# Fitting a nanobody to a Mucor chromo domain protein

The surface this nanobody covers is mostly helical, a stretch near the end of the target sequence where acidic side chains mingle with aromatic and small hydrophobic ones. A neighbouring loop and strand complete the site. The target is a chromo domain-containing protein from the fungus Mucor, and the binder is a 112-residue VHH. All structures and effects described here are computed, and none is measured.

Target sequence: MYIPPELNYDSDEDSKLEAAREKLKAKYKDMRIEKVTRRFKNATGQVKYSVIWANNPIEEMVPSKALQDHKDWDLVEHFEYQQAIRAAKKDKIY

Starting nanobody: EVQLVESGGGLVQAGGSLRLSCVASGITISKTLLAWYRQPPGNERDWVATIYRDYTIYADSVKGRFTVSRDNAKNTLYLQMNSLEPEDTATYYCWDFRNDIWGQGTLVTVSS

In silico complex, binder last:
């Protein structure tokens, strides 16, 4: 019985996506986060953050999955907690 | 692998109380950002509460009635729900922000 390409393709794409994430994790491993400024979520649910690096003041959009093991991940968590506070007090975010 | 398992749901009368559990494996939840969400029948998933380190914040609809806590020894997140109303009827989910992982959900039904 032939298994549809979507089923096999999803498995292969997950492995390739994981490998790409590992390369990005290695790229950012020794960089320090100074600030997280914005969250972006695309139509497929993928999340990116706008990050200012301590040694490079230019903002860079970085996939969340590339930062989840980063030594400064707590700054991403702090940003998200602040977003939750703002959402709970939406009239003050104006 | 990170896994979250909710339990403690059931049928309860309006005005009653219920405590939900979310047991985590593959992560230590003592300081991480976690949240409770709920999905009422036929509706979208709604945010209920967030815990980060020792800080908590609640949706207005549950503030004063629901309390989030965690037990580090059991690696478990709790949702204590008091003064339950029929509008609290939903499937309740815990969510791990770091890994974007949801539990399977636990159904809470509040009868009038």

Residues are numbered sequentially along each chain, without an antibody numbering scheme. Each mutant carries one substitution in the nanobody and is compared with the working design, the best version up to that point.

1. What happens when Arg98 in CDR3 changes to Gln? The mutant comes out far behind in the prediction. Arg98 forms a salt bridge with the target's Asp69, hydrogen bonds to the backbone of Gln68 and lies against Gln68 and Trp73. Glutamine is shorter and neutral, so it cannot make that salt bridge, a plausible reason why the mutant finds no reliable binding position.

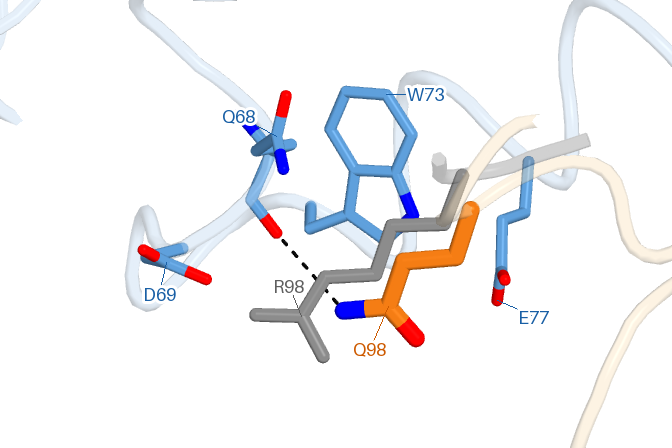
Arg98 to Gln near target Gln68, Asp69 and Trp73, with the old side chain gray, the new one orange and target residues blue. The close-ups each come from a single predicted structure, whose polar contacts are dashed; the discussion ignores those that don't recur across predictions.

2. How does Phe97 to Arg, one position earlier, fare? It is predicted to bind much more weakly. The phenyl ring nestles among the target's Tyr49, Trp73, Val76, Glu77 and Glu80. The two glutamates might seem to invite a positive charge, but the arginine mutant cannot be placed with confidence, which suggests that this pocket needs a nonpolar ring.

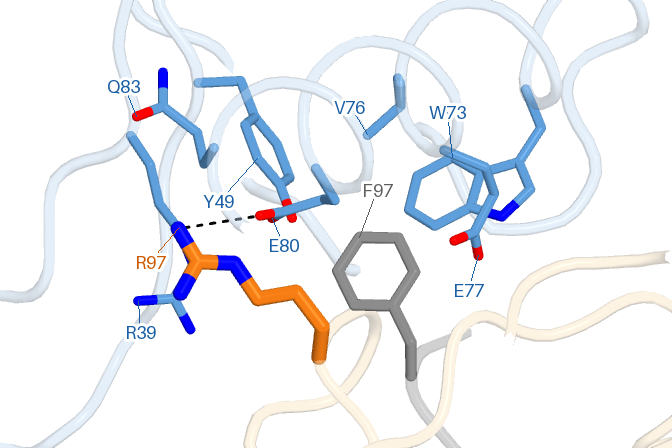
Phe97 to Arg among target Tyr49, Trp73, Val76, Glu77 and Glu80.

3. What about Tyr52 to Arg, in CDR2? The prediction puts it far behind. Tyr52 rests against the target's Glu77, His78 and Tyr81 and hydrogen bonds to the backbone of Asp74. With arginine, no dependable complex emerges. A flexible charged chain is probably a poor replacement for a broad ring, even with acids nearby.

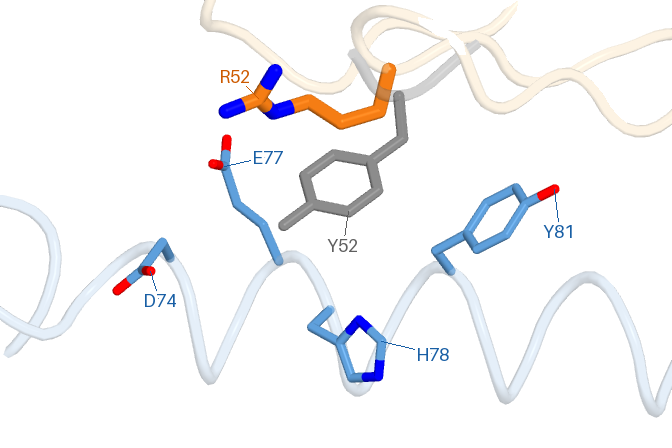
Tyr52 to Arg, overlaid on the earlier design's pose, with target Asp74, Glu77, His78 and Tyr81.

4. And Tyr52 to His? Predicted binding is much weaker, and the nanobody's placement is again uncertain. Histidine is aromatic, but smaller and more polar than tyrosine. It probably covers less of the target's Glu77, His78 and Tyr81 and falls short of the Asp74 backbone.

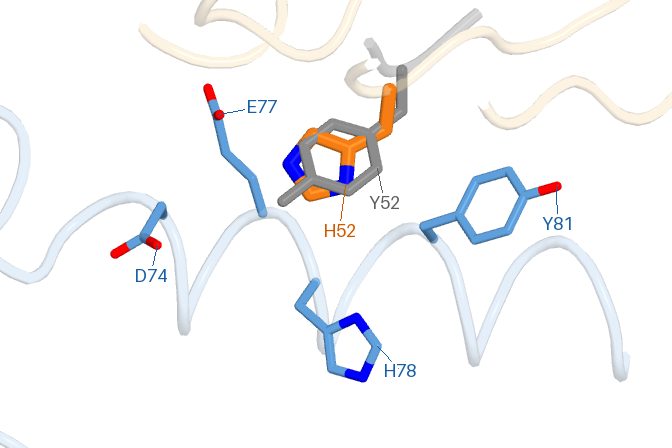
Tyr52 to His beside target Asp74, Glu77, His78 and Tyr81.

5. Where does Phe97 to Lys land? It lands far behind the working design in the prediction, with no trustworthy arrangement of the two chains. Lysine has no flat face to offer the target's Tyr49, Trp73 and Val76, and burying its charge among them is likely to be costly.

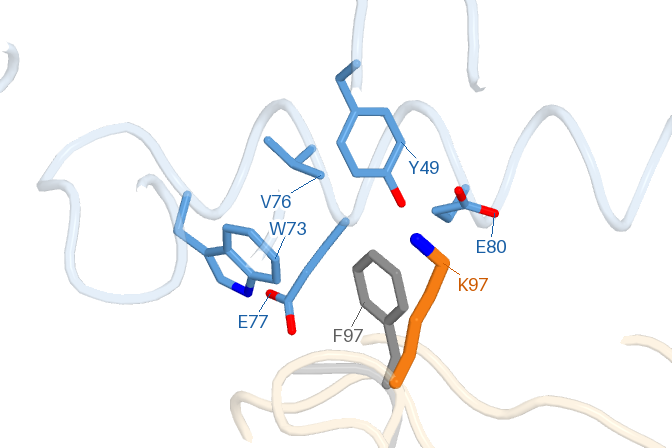
Phe97 to Lys, overlaid on the earlier design's pose, with target Tyr49, Trp73, Val76, Glu77 and Glu80.

6. What does Ile57 to Val do in CDR2? This mutant is predicted to bind more tightly and becomes the working design. Isoleucine touches the target's Ala84, Ile85 and Ala88, while valine keeps the first two and trades Ala88 for Tyr81. Valine has the same branched, hydrophobic character with one carbon fewer, which may let the loop settle more snugly against the helix.

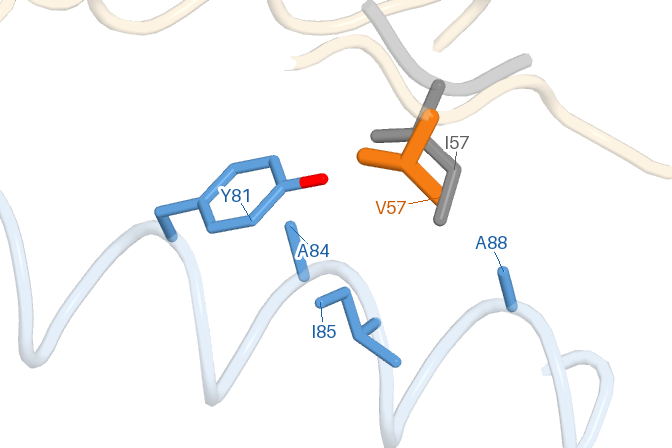
Ile57 to Val along target Tyr81, Ala84, Ile85 and Ala88.

7. With Val57 in place, how does Phe97 to Arg turn out? Once more it falls far behind in the prediction. In this background the phenyl ring contacts the target's Trp73, Val76, Glu77 and Glu80, and the arginine mutant still has no credible docking. The apparent mismatch between charge and pocket survives the change in CDR2.

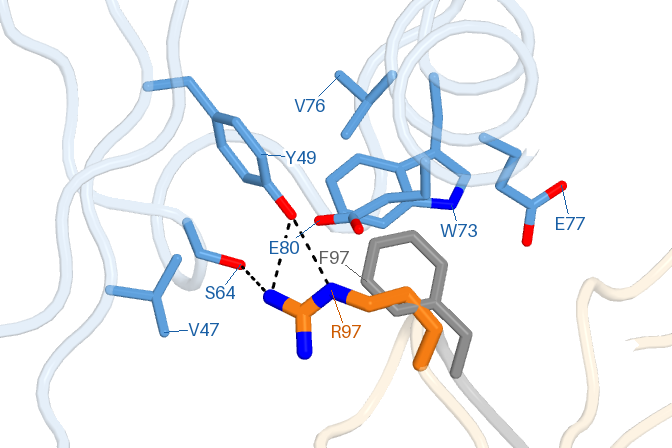
Phe97 to Arg in the Val57 background, near target Tyr49, Trp73, Val76, Glu77 and Glu80.

8. Does Asn99 to His, in CDR3, make a difference? Predicted binding is essentially unchanged, so Asn99 stays. Both side chains only graze the target's Lys65 and Gln68. A residue this peripheral probably has little to gain or lose from a swap between polar groups.

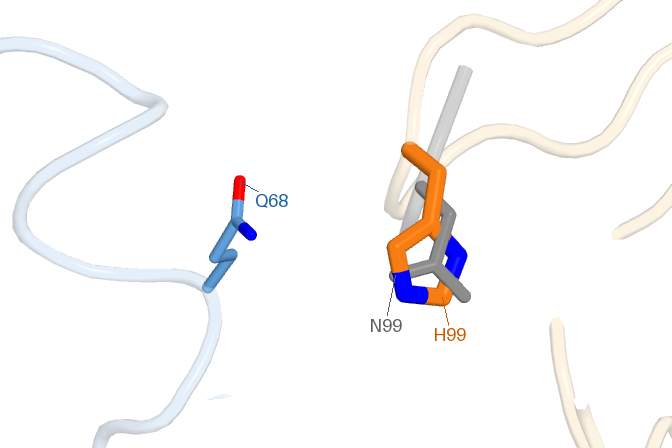
Asn99 to His next to target Gln68.

9. What follows from Tyr52 to Gly? The mutant is predicted to bind far more weakly. Glycine makes no consistent contact where tyrosine met the target's Asp74, Glu77, His78 and Tyr81, and the whole nanobody shifts. Its Leu33 loses a backbone hydrogen bond to Glu77 and a contact with Tyr81, and its Thr56 loses a backbone hydrogen bond to Tyr81. New contacts, from nanobody Trp47 to target Ala84 and Ala87 and from nanobody Trp95 to target Val47, do not compensate. The ring at 52 seems to help hold its neighbours in position.

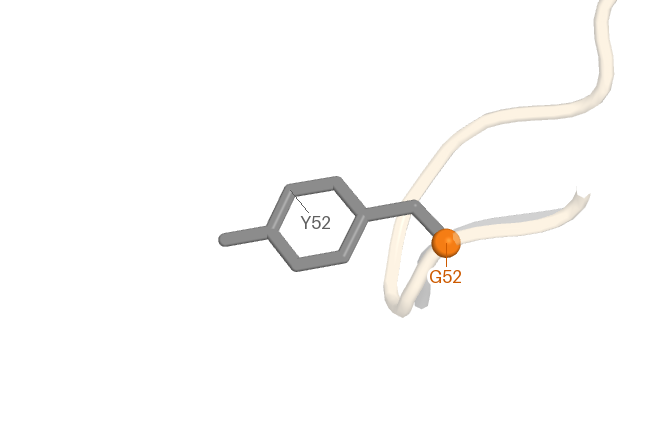
Tyr52 to Gly, with the old binder overlaid on the new pose and no target residue near enough to draw.

10. How does Thr32 to Val, in CDR1, compare? The two versions come out about level in the prediction, and Thr32 is kept. These side chains are similar in shape, and each just brushes the target's Glu77. The backbone hydrogen bond from nanobody Thr56 to target Tyr81 disappears, with no evident cost.

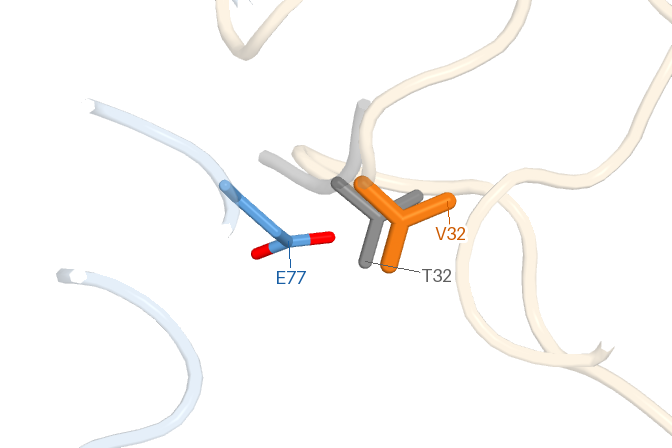
Thr32 to Val next to target Glu77.

11. What is the effect of Val57 to Gln? Predicted binding becomes much weaker. Valine sits on a hydrophobic patch made by the target's Tyr81, Ala84 and Ile85, whereas the glutamine mutant has no well-defined binding mode. Both the extra length and the polar amide could be at fault.

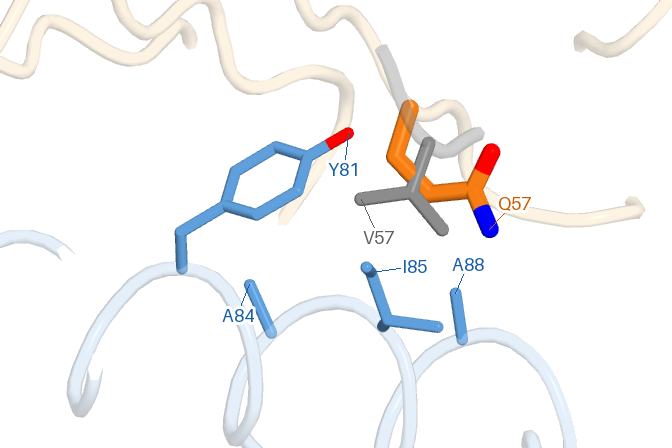
Val57 to Gln along target Tyr81, Ala84, Ile85 and Ala88.

12. How does Tyr52 to Trp perform? It comes out ahead in the prediction and takes over as the working design, with Val57 retained. Tryptophan keeps the contacts with the target's Glu77, His78 and Tyr81, and exchanges the hydrogen bond to the Asp74 backbone for one to Glu77. Taken with the arginine, histidine and glycine results, this suggests that the site favors a large aromatic surface and can do without that particular Asp74 bond.

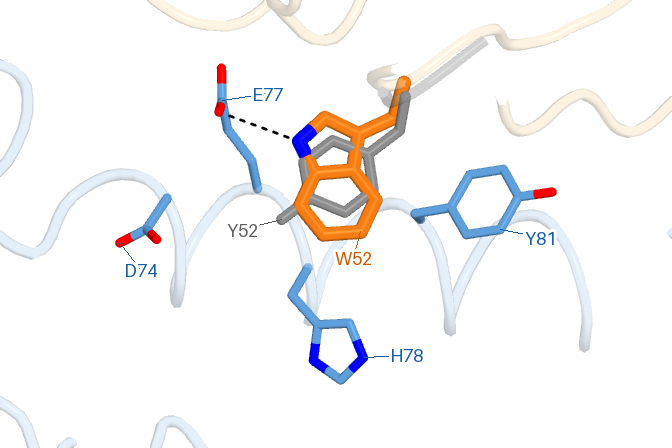
Tyr52 to Trp beside target Asp74, Glu77, His78 and Tyr81.

13. What comes of Tyr55 to Lys, also in CDR2? The prediction hardly moves, and the working design keeps Tyr55. Lysine lies against the target's Tyr81 just as tyrosine does, perhaps using the hydrocarbon part of its chain, and nanobody Thr50 picks up a contact with the same residue. A ring appears to be optional here.

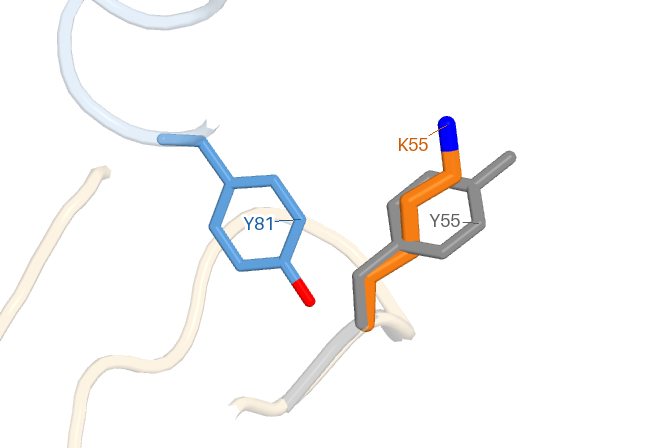
Tyr55 to Lys against target Tyr81.

14. What about Arg98 to Phe? This substitution leaves the mutant far behind in the prediction, without a convincing bound position. A phenyl ring could in principle lean on the target's Trp73. However, it can supply neither arginine's salt bridge to Asp69 nor a side-chain hydrogen bond to the Gln68 backbone, which probably explains the drop.

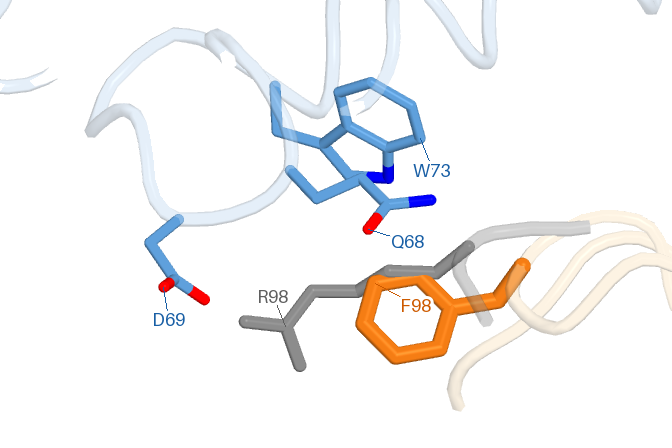
Arg98 to Phe near target Gln68, Asp69 and Trp73.

15. Does Thr50 to Met, in CDR2, change the picture? It is predicted to bind about as well as the working design, and is not carried forward. Both residues touch the target's Ala84, so the longer chain finds no new partner. Meanwhile nanobody Leu33 loses its contact with target Tyr81, and Thr56 loses its backbone hydrogen bond to that residue. The contacts do not explain why these losses cost so little.

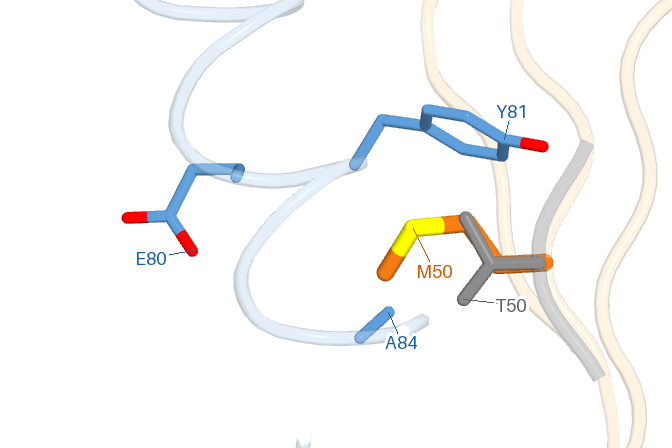
Thr50 to Met near target Glu80, Tyr81 and Ala84.

16. What does Phe97 to Tyr bring? The mutant is predicted to bind more weakly, though the drop is smaller than with arginine or lysine. Tyrosine hydrogen bonds to the target's Tyr49 and Glu80 and stays in contact with both, and nanobody Thr50 gains a contact with target Tyr81. But the ring no longer touches Trp73, Val76 or Glu77. The hydroxyl seems to draw it out of its snug seat, and the new hydrogen bonds do not repay the lost packing.

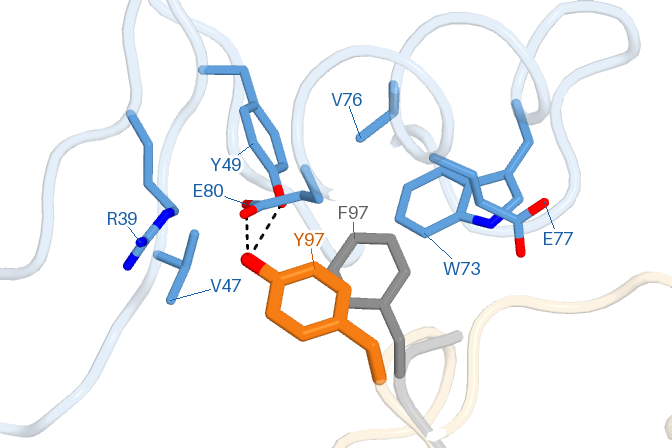
Phe97 to Tyr among target Tyr49, Trp73, Val76, Glu77 and Glu80.

17. How does Val57 to Met fare? In the prediction it trails by a wide margin. Methionine still reaches the target's Tyr81 and Ile85 but loses Ala84, while nanobody Thr50 gains a contact with Tyr81. That modest change does not fully account for so large a drop. Since methionine and glutamine are both long and flexible, the position probably needs a compact shape as well as hydrophobicity.

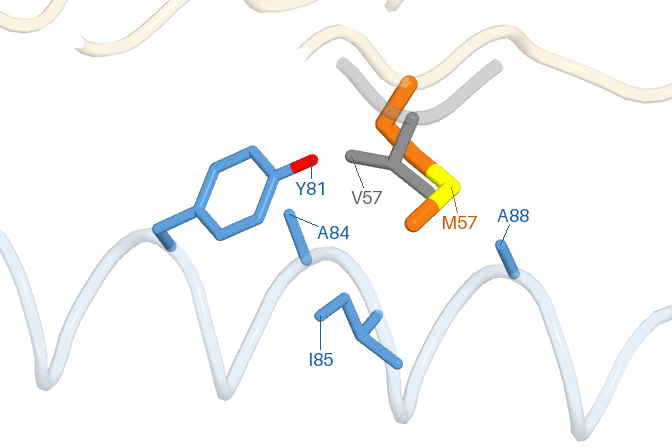
Val57 to Met along target Tyr81, Ala84, Ile85 and Ala88.

18. What happens with Arg98 to Tyr? Predicted binding is much weaker. Tyrosine keeps the contacts with the target's Gln68 and Trp73, hydrogen bonds to the Gln68 backbone and adds a bond to Gln68 through its own backbone. The salt bridge to Asp69 is gone, however. Nanobody Leu33 also loses its backbone hydrogen bond and packing with target Glu77, while nanobody Trp47 gains a contact with Ala84. Glutamine, phenylalanine and tyrosine all lack arginine's positive charge, which makes that the likeliest common cause.

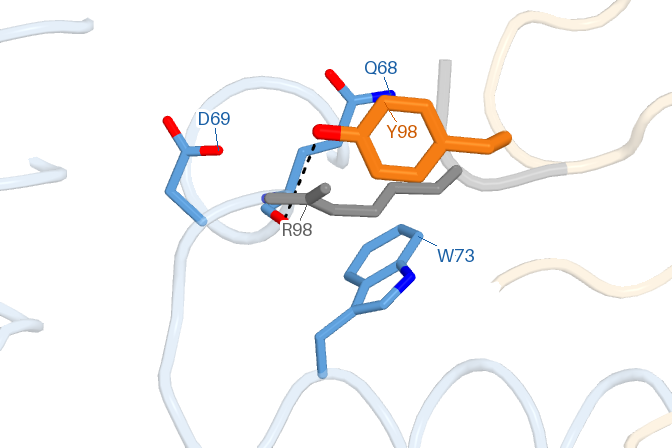
Arg98 to Tyr near target Gln68, Asp69 and Trp73.

The best design overall carries two substitutions, Ile57 to Val and Tyr52 to Trp. It comes out far ahead of the starting nanobody in the prediction, although its modelled interface is only moderately confident.

Final nanobody: EVQLVESGGGLVQAGGSLRLSCVASGITISKTLLAWYRQPPGNERDWVATIWRDYTVYADSVKGRFTVSRDNAKNTLYLQMNSLEPEDTATYYCWDFRNDIWGQGTLVTVSS

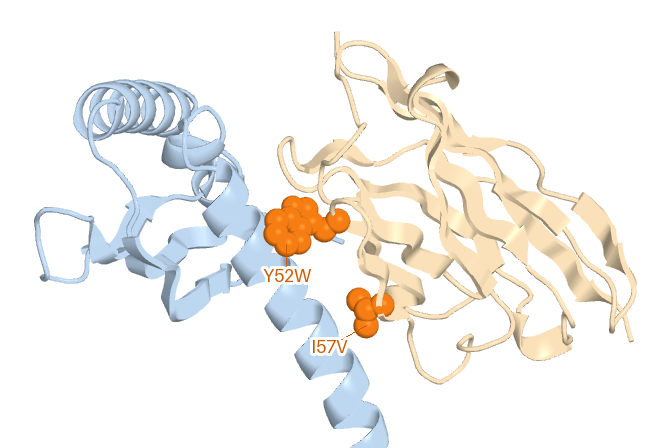
The whole final complex, with the target pale blue, the nanobody pale orange and the changed side chains, Trp52 and Val57, as orange spheres.

So what does this target want? The predictions point to four nanobody positions that carry the interface. At 52 they favor a large aromatic, with tryptophan the best of those tried, covering the target's Glu77, His78 and Tyr81. At 57 they favor a small, branched hydrophobe against Tyr81, Ala84 and Ile85. Position 97 does best with a plain phenyl ring in the pocket lined by Tyr49, Trp73, Val76, Glu77 and Glu80, and position 98 with an arginine that pairs with Asp69.

Nanobody positions 32, 50, 55 and 99 each tolerate the one substitution tried, without a predicted gain. Its Leu33, Trp47, Arg53 and Thr56 also contact the target but are never varied, so their preferences remain open.

The predictions argue against shrinking the ring at 52, putting a long flexible chain at 57, adding a hydroxyl at 97 or removing the charge at 98. They also warn against reading an acidic surface as a general call for positive charge: arginine suits position 98, but the basic residues tried in place of the rings at 52 and 97 all come out far behind.